The target is the protein component of ribonuclease P from Actinomycetota, part of the enzyme that trims precursor tRNAs.

Target sequence: MLAAPSRLRQSADFQQTVRQGVRAGRPHLVVHLLFRQVEEPARIGFTVGAQVGGSVTRHRVTRQLRALSQPLLRTLPAGTNVVVRALPNAATVGFQTLAAELPEALSSALRKAQR

Starting nanobody, numbered sequentially along the chain: EVQLVESGGGLVQPGGSLRLSCAASGFTIKDFPSIGWVRRAPGKGEELVARLWVVLGFTSYADSVKGRFTISADISKNTAYLQMNSLRVEDTAVYYCAKSDRSPTLRSLPFDYWGQGTLVTVSS

This is the structural model for those sequences.
């Protein structure tokens, strides 16, 4: 589980990241990424909507994404806010598919954010 | 325990090229957030030249070197590199390899570990 300082929750920062950040998509997830230019640890939040499935399914997908994100947090620049959004079909694939897609989406978003 | 050893410095003419190496020991470069190159010219402070986030392959450069310098790493050799092309007299400096235990911002300078430096002199 991500520590509380590393989680990006439903807040102004969450909405700012979605609206103002860059976007990078993969078949089963989308990453929104924003540099804040502050000396704070990177933070990551998750959106798993009802289109993914029922409550049990949404909690499972969220837990999978959190587990995949924890080792990647240290690899992000400080002050980076990230929102990972599960696409409707995210529950239909295995953990290994999400494990491959998340670093690829993050790398693409980082390059886009540099311009 | 942690060591960073720079090499590849020397005397070069303007317009020339050099490749600096940073051999790391006591840690694996992919296990840390970033590794970078900092330079100090005579009578001047420290300037972050380039930084690489090794796992995601993300790089950042000082405006003064963009398009001329390239940071890279070879994980199998546990070594980072700085390729310096189109060198200018103002690139003359001692170049330090450095790494952070904490994830830095794109432009923050503080590093937790530093090498001893390698001198680059660009002169006719």
């Amino acid at each position: 589980m991500l520590a509380a300082p590393s989680r990006l929750r439903q807040s102004a920062d969450f909405q700012q990241t979605v609206r103002q950040g860059v976007r990078a998509g993969r078949p089963h997830l989308v990453v929104h990424l924003l540099f804040r230019q502050v000396e704070e640890p990177a933070r990551i939040g998750f959106t798993v909507g009802a289109q993914v499935g029922g409550s049990v399914t949404r909690h499972r997908v969220t837990r999978q994404l959190r587990a995949l994100s924890q080792p990647l947090l240290r690899t992000l620049p400080a002050g980076t806010n990230v929102v990972v959004r599960a696409l409707p079909n995210a529950a239909t694939v295995g953990f290994q598919t999400l494990a491959a897609e998340l670093p690829e989406a993050l790398s693409s978003a980082l390059r886009k954010a540099q311009r | 325990e942690v060591q960073l050893v720079e090499s590849g410095g020397g005397l070069v003419q303007p317009g020339g090229s050099l490749r600096l190496s940073c051999a790391a020991s006591g840690f694996t470069i992919k296990d840390f957030p970033s590794i970078g190159w900092v330079r100090r010219a005579p009578g001047k402070g420290e300037e972050l030249v380039a930084r690489l986030w090794v796992v995601l392959g993300f790089t950042s450069y000082a405006d003064s070197v963009k398009g001329r310098f390239t940071i890279s790493a070879d994980i199998s050799k546990n070594t980072a590199y700085l390729q310096m092309n189109s060198l200018r007299v103002e690139d003359t400096a001692v170049y330090y390899c450095a790494k952070s235990d904490r994830s830095p911002t794109l432009r923050s300078l503080p590093f937790d570990y530093w090498g001893q430096g390698t001198l680059v002199t660009v002169s006719s």

The site spans helical target residues including Arg74, Thr75, Ser107 and Leu110, the strand residue Phe35, and loop residues including Glu39, Leu76, Pro77, Ala78 and Gln114.

All structures and outcomes here are computed predictions, untested by experiment. Each mutant carries swaps in the nanobody and is compared with the baseline, the best design so far, which changes only when a mutant improves on it.

## Mutant 1

Problem: What happens with Leu56 to Arg in CDR2 and Pro104 to Asn in CDR3?

Solution: The pair is predicted to impair binding greatly, leaving no reliable pose. Leu56 lies against target Thr75 and Pro103, and a charged arginine probably suits this largely nonpolar patch poorly, though Asn104 may contribute.

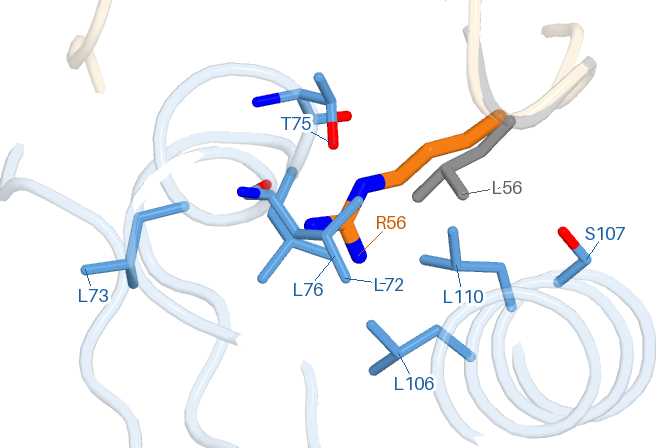
Leu56 to Arg overlaid on the baseline pose, with the old side chain gray, the new orange, and target residues including Thr75 and Leu110 blue. Throughout, dashed lines are the polar contacts of just the one model drawn; the description keeps to bonds found in a majority of the models.

## Mutant 2

Problem: How do Phe58 to Trp in CDR2 and Leu106 to Tyr in CDR3 fare?

Solution: They are predicted to impair binding severely. Both original side chains meet target Pro77, so two larger ones may crowd it. The mutant cannot be placed with confidence.

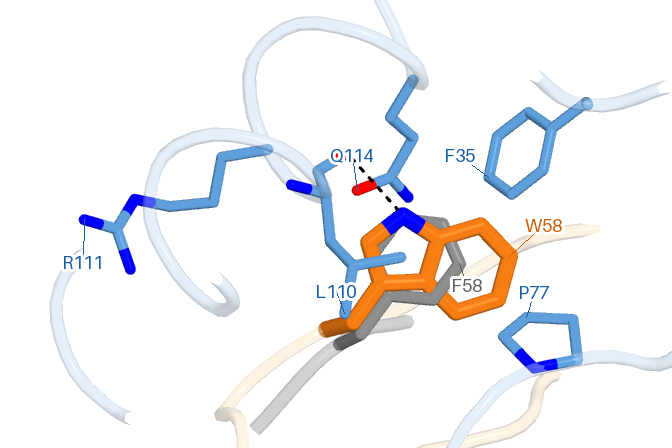
Phe58 to Trp near target Phe35, Pro77 and Leu110.

## Mutant 3

Problem: What about Thr59 to Tyr in CDR2 with Leu106 to Met?

Solution: This is predicted to impair binding. Thr59 hydrogen-bonds to target Gln114 through its backbone, which tyrosine could also do, while binder Leu106 rests on target Phe35 and Pro77. Without a dependable pose, the cause is unclear.

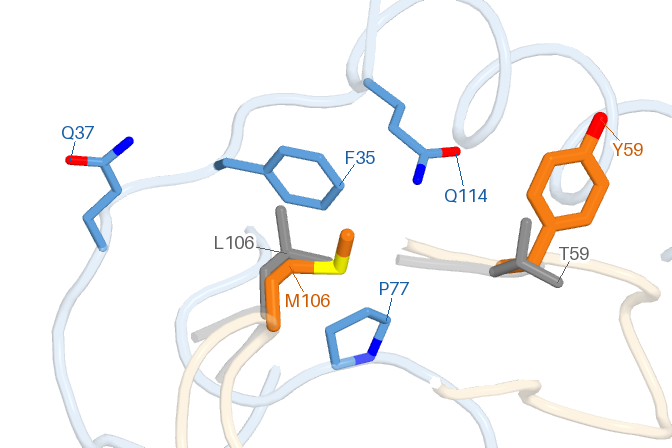
Leu106 to Met and Thr59 to Tyr near target Phe35, Pro77 and Gln114.

## Mutant 4

Problem: What follows from Trp53 to Thr in CDR2 and Ser108 to Gly in CDR3?

Solution: Impaired binding is predicted, with an uncertain pose. Trp53 covers target Pro77, which a small threonine probably cannot do. Ser108 only grazes target Glu39, but glycine may loosen the loop.

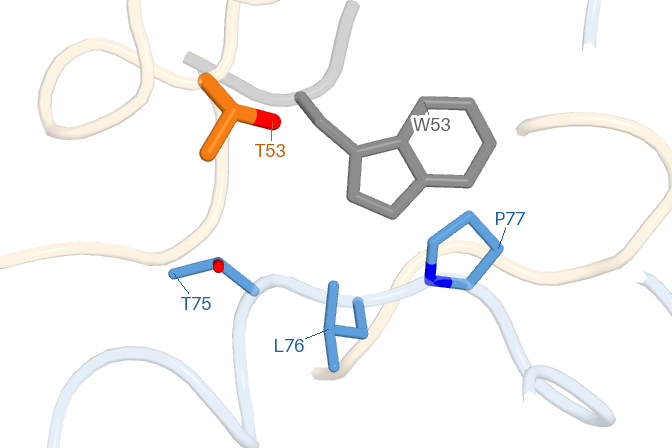
Trp53 to Thr beside target Thr75, Leu76 and Pro77.

## Mutant 5

Problem: What if Ser108 to Gly comes with Pro104 to Ser?

Solution: The swaps are predicted to impair binding sharply, and no clear pose emerges. Pro104 shares a backbone hydrogen bond with target Ala78. Removing a rigid proline while adding glycine may leave CDR3 too flexible to hold it.

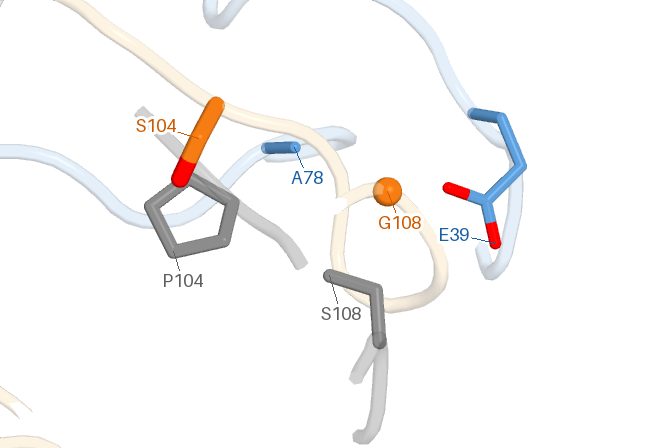
Pro104 to Ser and Ser108 to Gly near target Glu39 and Ala78.

## Mutant 6

Problem: What do Leu106 to Val and Pro110 to Tyr, both in CDR3, do?

Solution: They are predicted to improve binding greatly, making this the baseline. Valine keeps leucine's contacts with target Phe35 and Pro77, perhaps fitting more compactly. Binder position 110 has no lasting contact before or after, so contacts alone do not explain the gain.

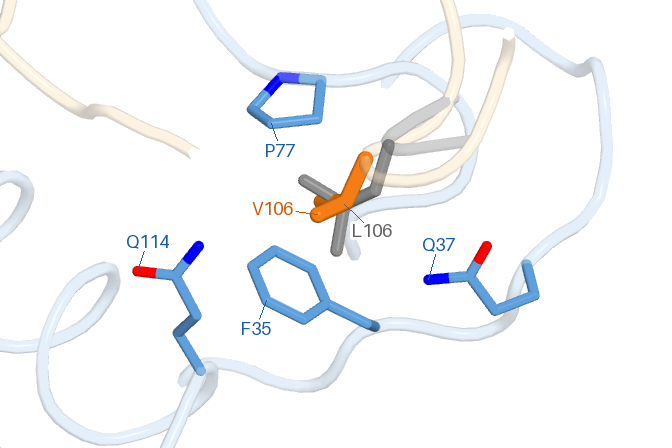
Leu106 to Val beside target Phe35 and Pro77.

## Mutant 7

Problem: How does the design respond to Phe32 to Trp in CDR1 and Phe58 to Gln?

Solution: A large impairment of binding is predicted, with no trustworthy pose. Phe32 only brushes target Arg74, but Phe58 nestles among target Phe35, Pro77, Leu110 and Gln114. Polar glutamine is probably a poor substitute there.

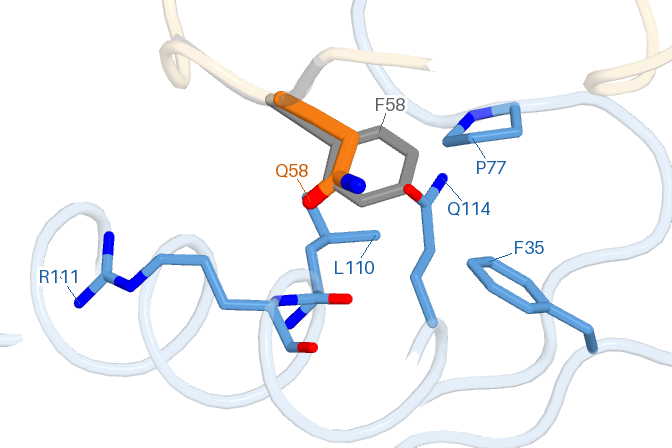
Phe58 to Gln among target Phe35, Pro77, Leu110 and Gln114.

## Mutant 8

Problem: What comes of Phe58 to Trp with Ser103 to Asp in CDR3?

Solution: Together they are predicted to impair binding greatly, and the pose is unresolved. Ser103 hydrogen-bonds to the backbone of target Leu76, probably as a donor, a role aspartate cannot fill. Tryptophan may again be too bulky.

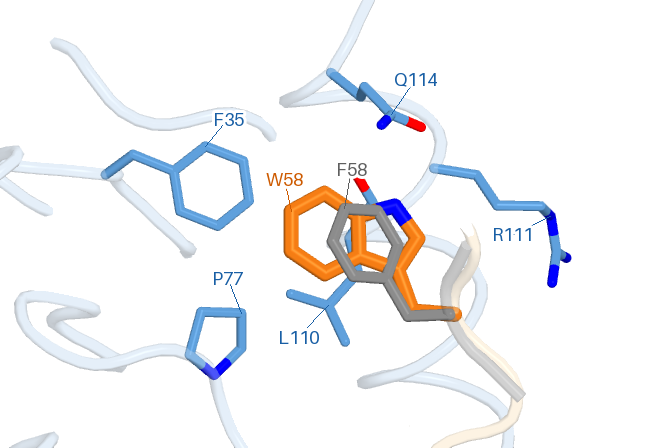
Phe58 to Trp overlaid on the baseline pose, near target Phe35, Pro77 and Leu110.

## Mutant 9

Problem: What about Pro33 to Val in CDR1 with Trp53 to Phe?

Solution: The pair is predicted to impair binding. Phe53 still meets target Pro77, but Val33 only skims target Arg74, where proline sits snugly. Binder Asp31 loses its backbone hydrogen bond to that arginine, and Leu56 loses contact with target Leu106. These small losses may add up.

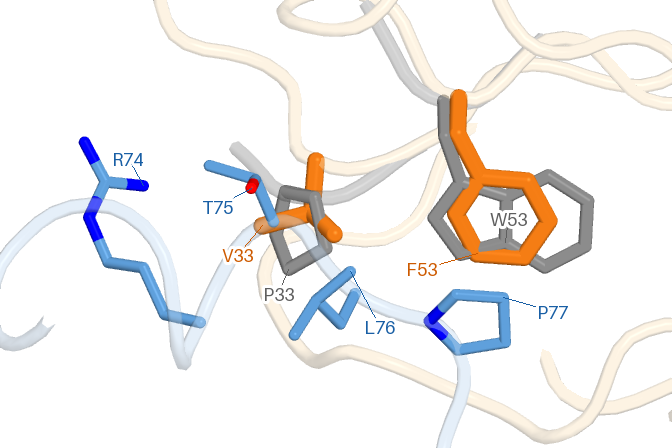
Trp53 to Phe and Pro33 to Val near target Arg74 and Pro77.

## Mutant 10

Problem: How do Phe32 to Asp and Ser103 to Asp fare?

Solution: They are predicted to impair binding severely. Position 32 loses its light touch on target Arg74, and position 103 its hydrogen bond to target Leu76. Binder Leu56 also leaves that leucine, and Thr105 stops hydrogen-bonding to target Glu39. A carboxylate facing the target backbone may displace CDR3.

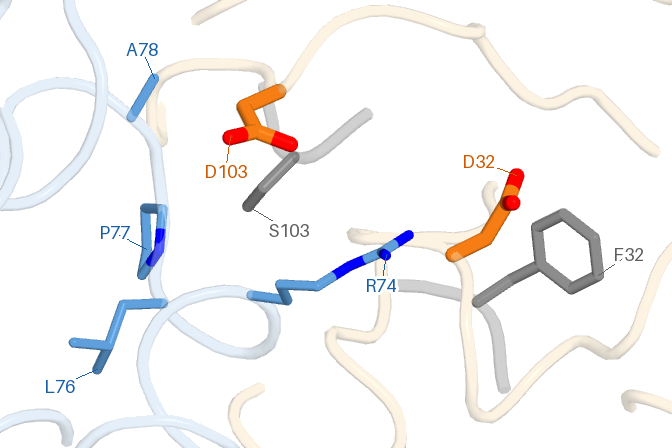
Ser103 to Asp and Phe32 to Asp near target Arg74, Leu76 and Ala78.

## Mutant 11

Problem: What happens with Trp53 to Ser and Pro104 to Met?

Solution: Greatly impaired binding is predicted, without a credible pose. Serine is probably too small to cover target Pro77, and methionine may relax the backbone that bonds to target Ala78.

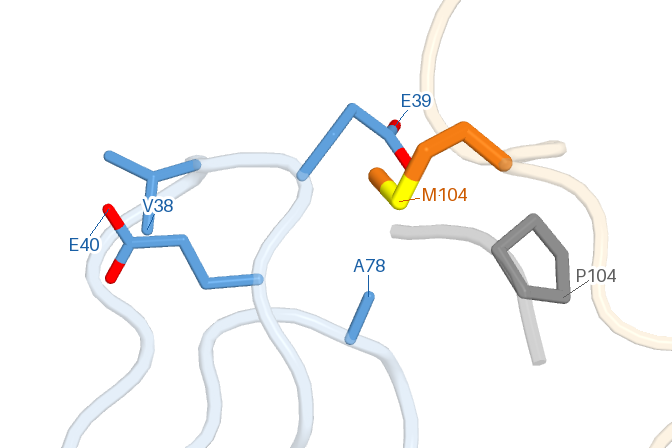
Pro104 to Met overlaid on the baseline pose, near target Glu39 and Ala78.

## Mutant 12

Problem: What if the swaps are Trp53 to Phe and Pro104 to Phe?

Solution: Predicted binding is essentially unchanged, so the baseline stays. Phe53 contacts target Leu76 as well as Pro77, while Phe104 leans on target Glu39 and keeps the backbone bond to Ala78. Ser103 gains a hydrogen bond to target Ala78, but Leu56 leaves target Leu76. Neither original residue appears indispensable.

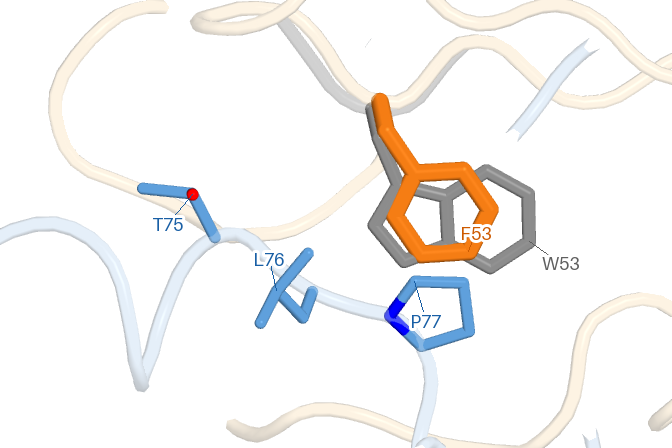
Trp53 to Phe beside target Leu76 and Pro77.

## Mutant 13

Problem: What follows from Pro33 to Val with Thr105 to Ser in CDR3?

Solution: This is predicted to improve binding and becomes the baseline. Ser105 gives up threonine's packing against target Gln37 and Glu39, but keeps the hydrogen bond to Glu39 and adds one through its own backbone. That may outweigh the weaker hold of binder Val33 and Asp31 on target Arg74, also seen in mutant 9.

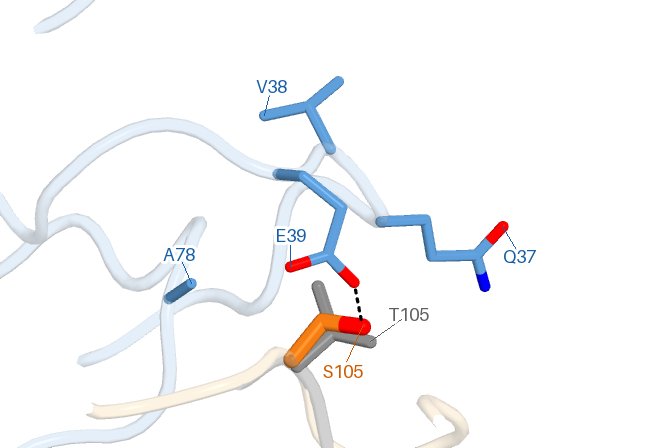
Thr105 to Ser near target Gln37, Glu39 and Ala78.

## Mutant 14

Problem: What do Leu56 to Tyr and Val106 to Ala do?

Solution: They are predicted to impair binding greatly. Tyr56 stays among the target leucines and hydrogen-bonds to target Thr75, but loses the backbone bond to target Ser107. Ala106 no longer reaches target Phe35 and Pro77, and CDR3 loses backbone bonds to target Ala78 and Glu39, suggesting a shifted interface.

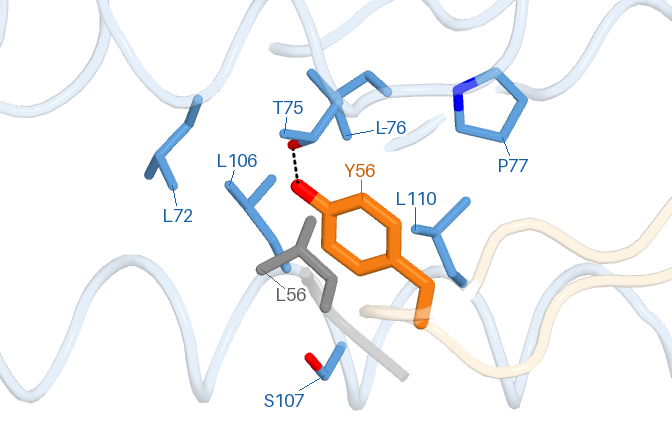
Leu56 to Tyr near target Thr75, Leu106 and Ser107.

## Mutant 15

Problem: How about Trp53 to Met with Ser108 to Asn?

Solution: Binding is predicted to be severely impaired, and the pose is uncertain. Methionine is nonpolar but lacks the flat ring that target Pro77 seems to favor. The swap at 108, near target Glu39, may also matter.

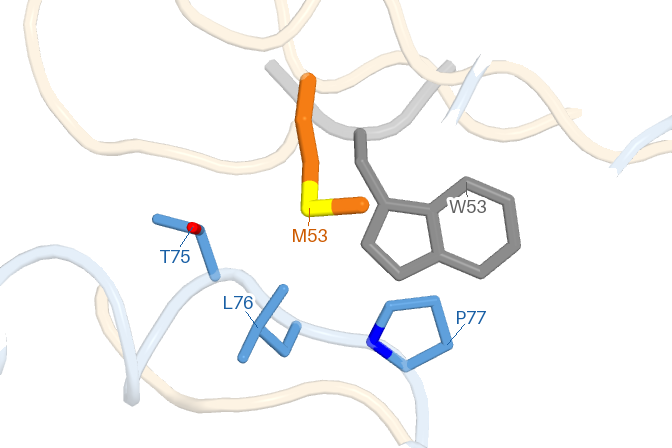
Trp53 to Met beside target Thr75, Leu76 and Pro77.

## Mutant 16

Problem: What comes of Phe32 to Ile with Arg107 to Gly in CDR3?

Solution: The pair is predicted to improve binding and joins the baseline. Neither position holds a steady target contact before or after, yet Ser60 in CDR2 gains a hydrogen bond to target Gln114. The benefit is probably indirect, perhaps through loop shape.

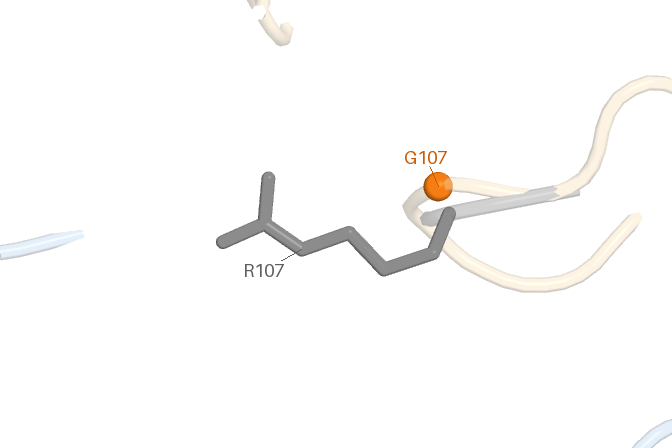
Arg107 to Gly, with no target residue close enough to show.

## Mutant 17

Problem: What happens with Val55 to Trp in CDR2 and Ser103 to Glu?

Solution: These swaps are predicted to impair binding sharply, leaving no convincing pose. Tryptophan may be too large where Val55 meets target Thr75, and glutamate, like aspartate, lacks the hydroxyl that bonds to target Leu76.

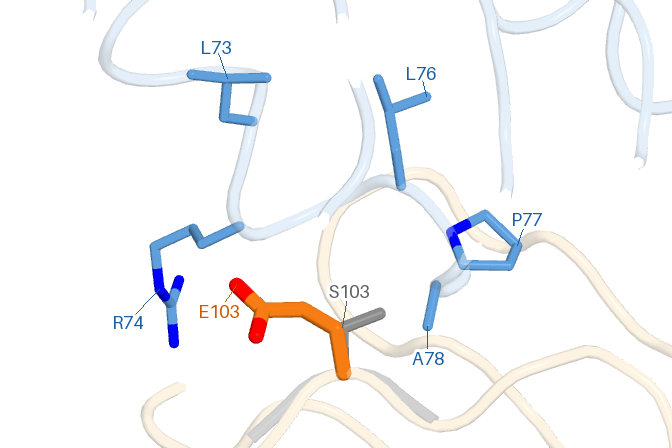
Ser103 to Glu near target Leu76, Pro77 and Ala78.

## Mutant 18

Problem: How do Leu56 to Phe and Ser103 to Pro fare?

Solution: They are predicted to impair binding greatly. The new proline loses serine's hydrogen bond to target Leu76. Phe56 still lies against the target helices, but Phe58 leaves target Phe35 and Pro77 for Arg111, and Ser60 releases target Gln114. The larger ring may push CDR2 aside.

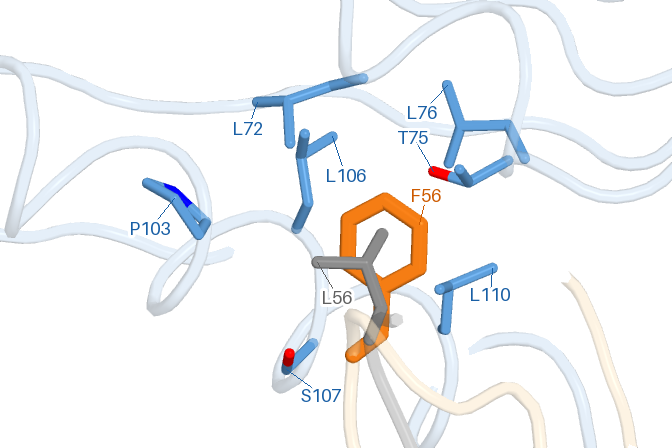
Leu56 to Phe among target Leu72, Leu76, Leu106 and Leu110.

## Mutant 19

Problem: What about Phe58 to Ser with Thr59 to Tyr?

Solution: A large impairment of binding is predicted. Ser58 retains target Leu110 but loses target Phe35, Pro77 and Gln114. Tyr59 keeps the backbone bond to that glutamine, while Ser60 loses its own hydrogen bond. The missing ring at 58 is a plausible cause.

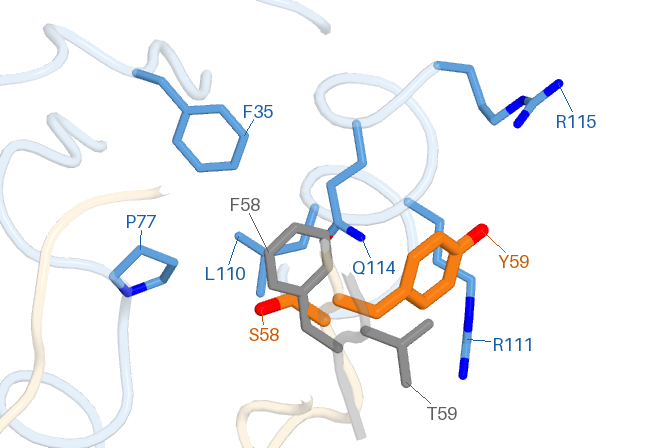
Phe58 to Ser and Thr59 to Tyr near target Phe35, Pro77, Leu110 and Gln114.

## What the target wants

The best design is mutant 16, predicted to bind far better than the start. It carries Phe32 to Ile, Pro33 to Val, Thr105 to Ser, Leu106 to Val, Arg107 to Gly and Pro110 to Tyr.

Final sequence: EVQLVESGGGLVQPGGSLRLSCAASGFTIKDIVSIGWVRRAPGKGEELVARLWVVLGFTSYADSVKGRFTISADISKNTAYLQMNSLRVEDTAVYYCAKSDRSPSVGSLYFDYWGQGTLVTVSS

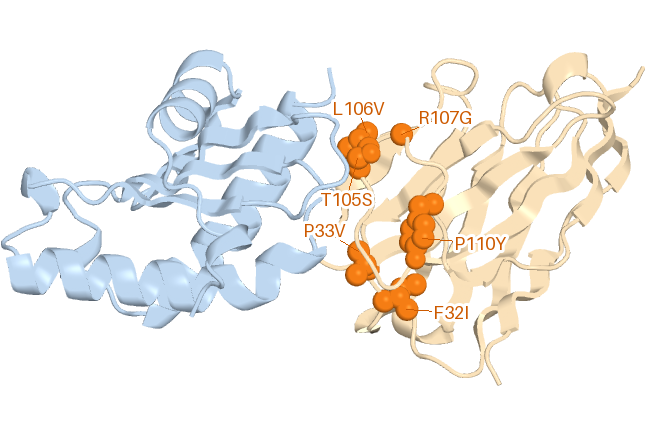
The final complex, with the target pale blue, the binder pale orange and side chains that differ from the start as orange spheres.

Because the swaps come in pairs, preferences at single positions are inferences. The predictions favor a nonpolar cluster around target Pro77 and Phe35, made of an aromatic ring at binder position 53, phenylalanine at 58 and valine at 106. Beside it, the binder's moderately sized Val55 and Leu56 suit the target helices.

Around this core they favor small hydrogen-bonding residues: Ser103 for the backbone of target Leu76, Ser105 for target Glu39, and Thr59 and Ser60 for target Gln114. Binder position 104 should keep its backbone bond to target Ala78, as proline and phenylalanine both do. Loop positions without steady contacts, such as 32, 107 and 110, are also worth varying.

The predictions argue against acidic residues or proline at binder position 103, losing the ring at 53 or 58, shrinking 106 to alanine, and adding bulk at 55, 56, 58 or 106.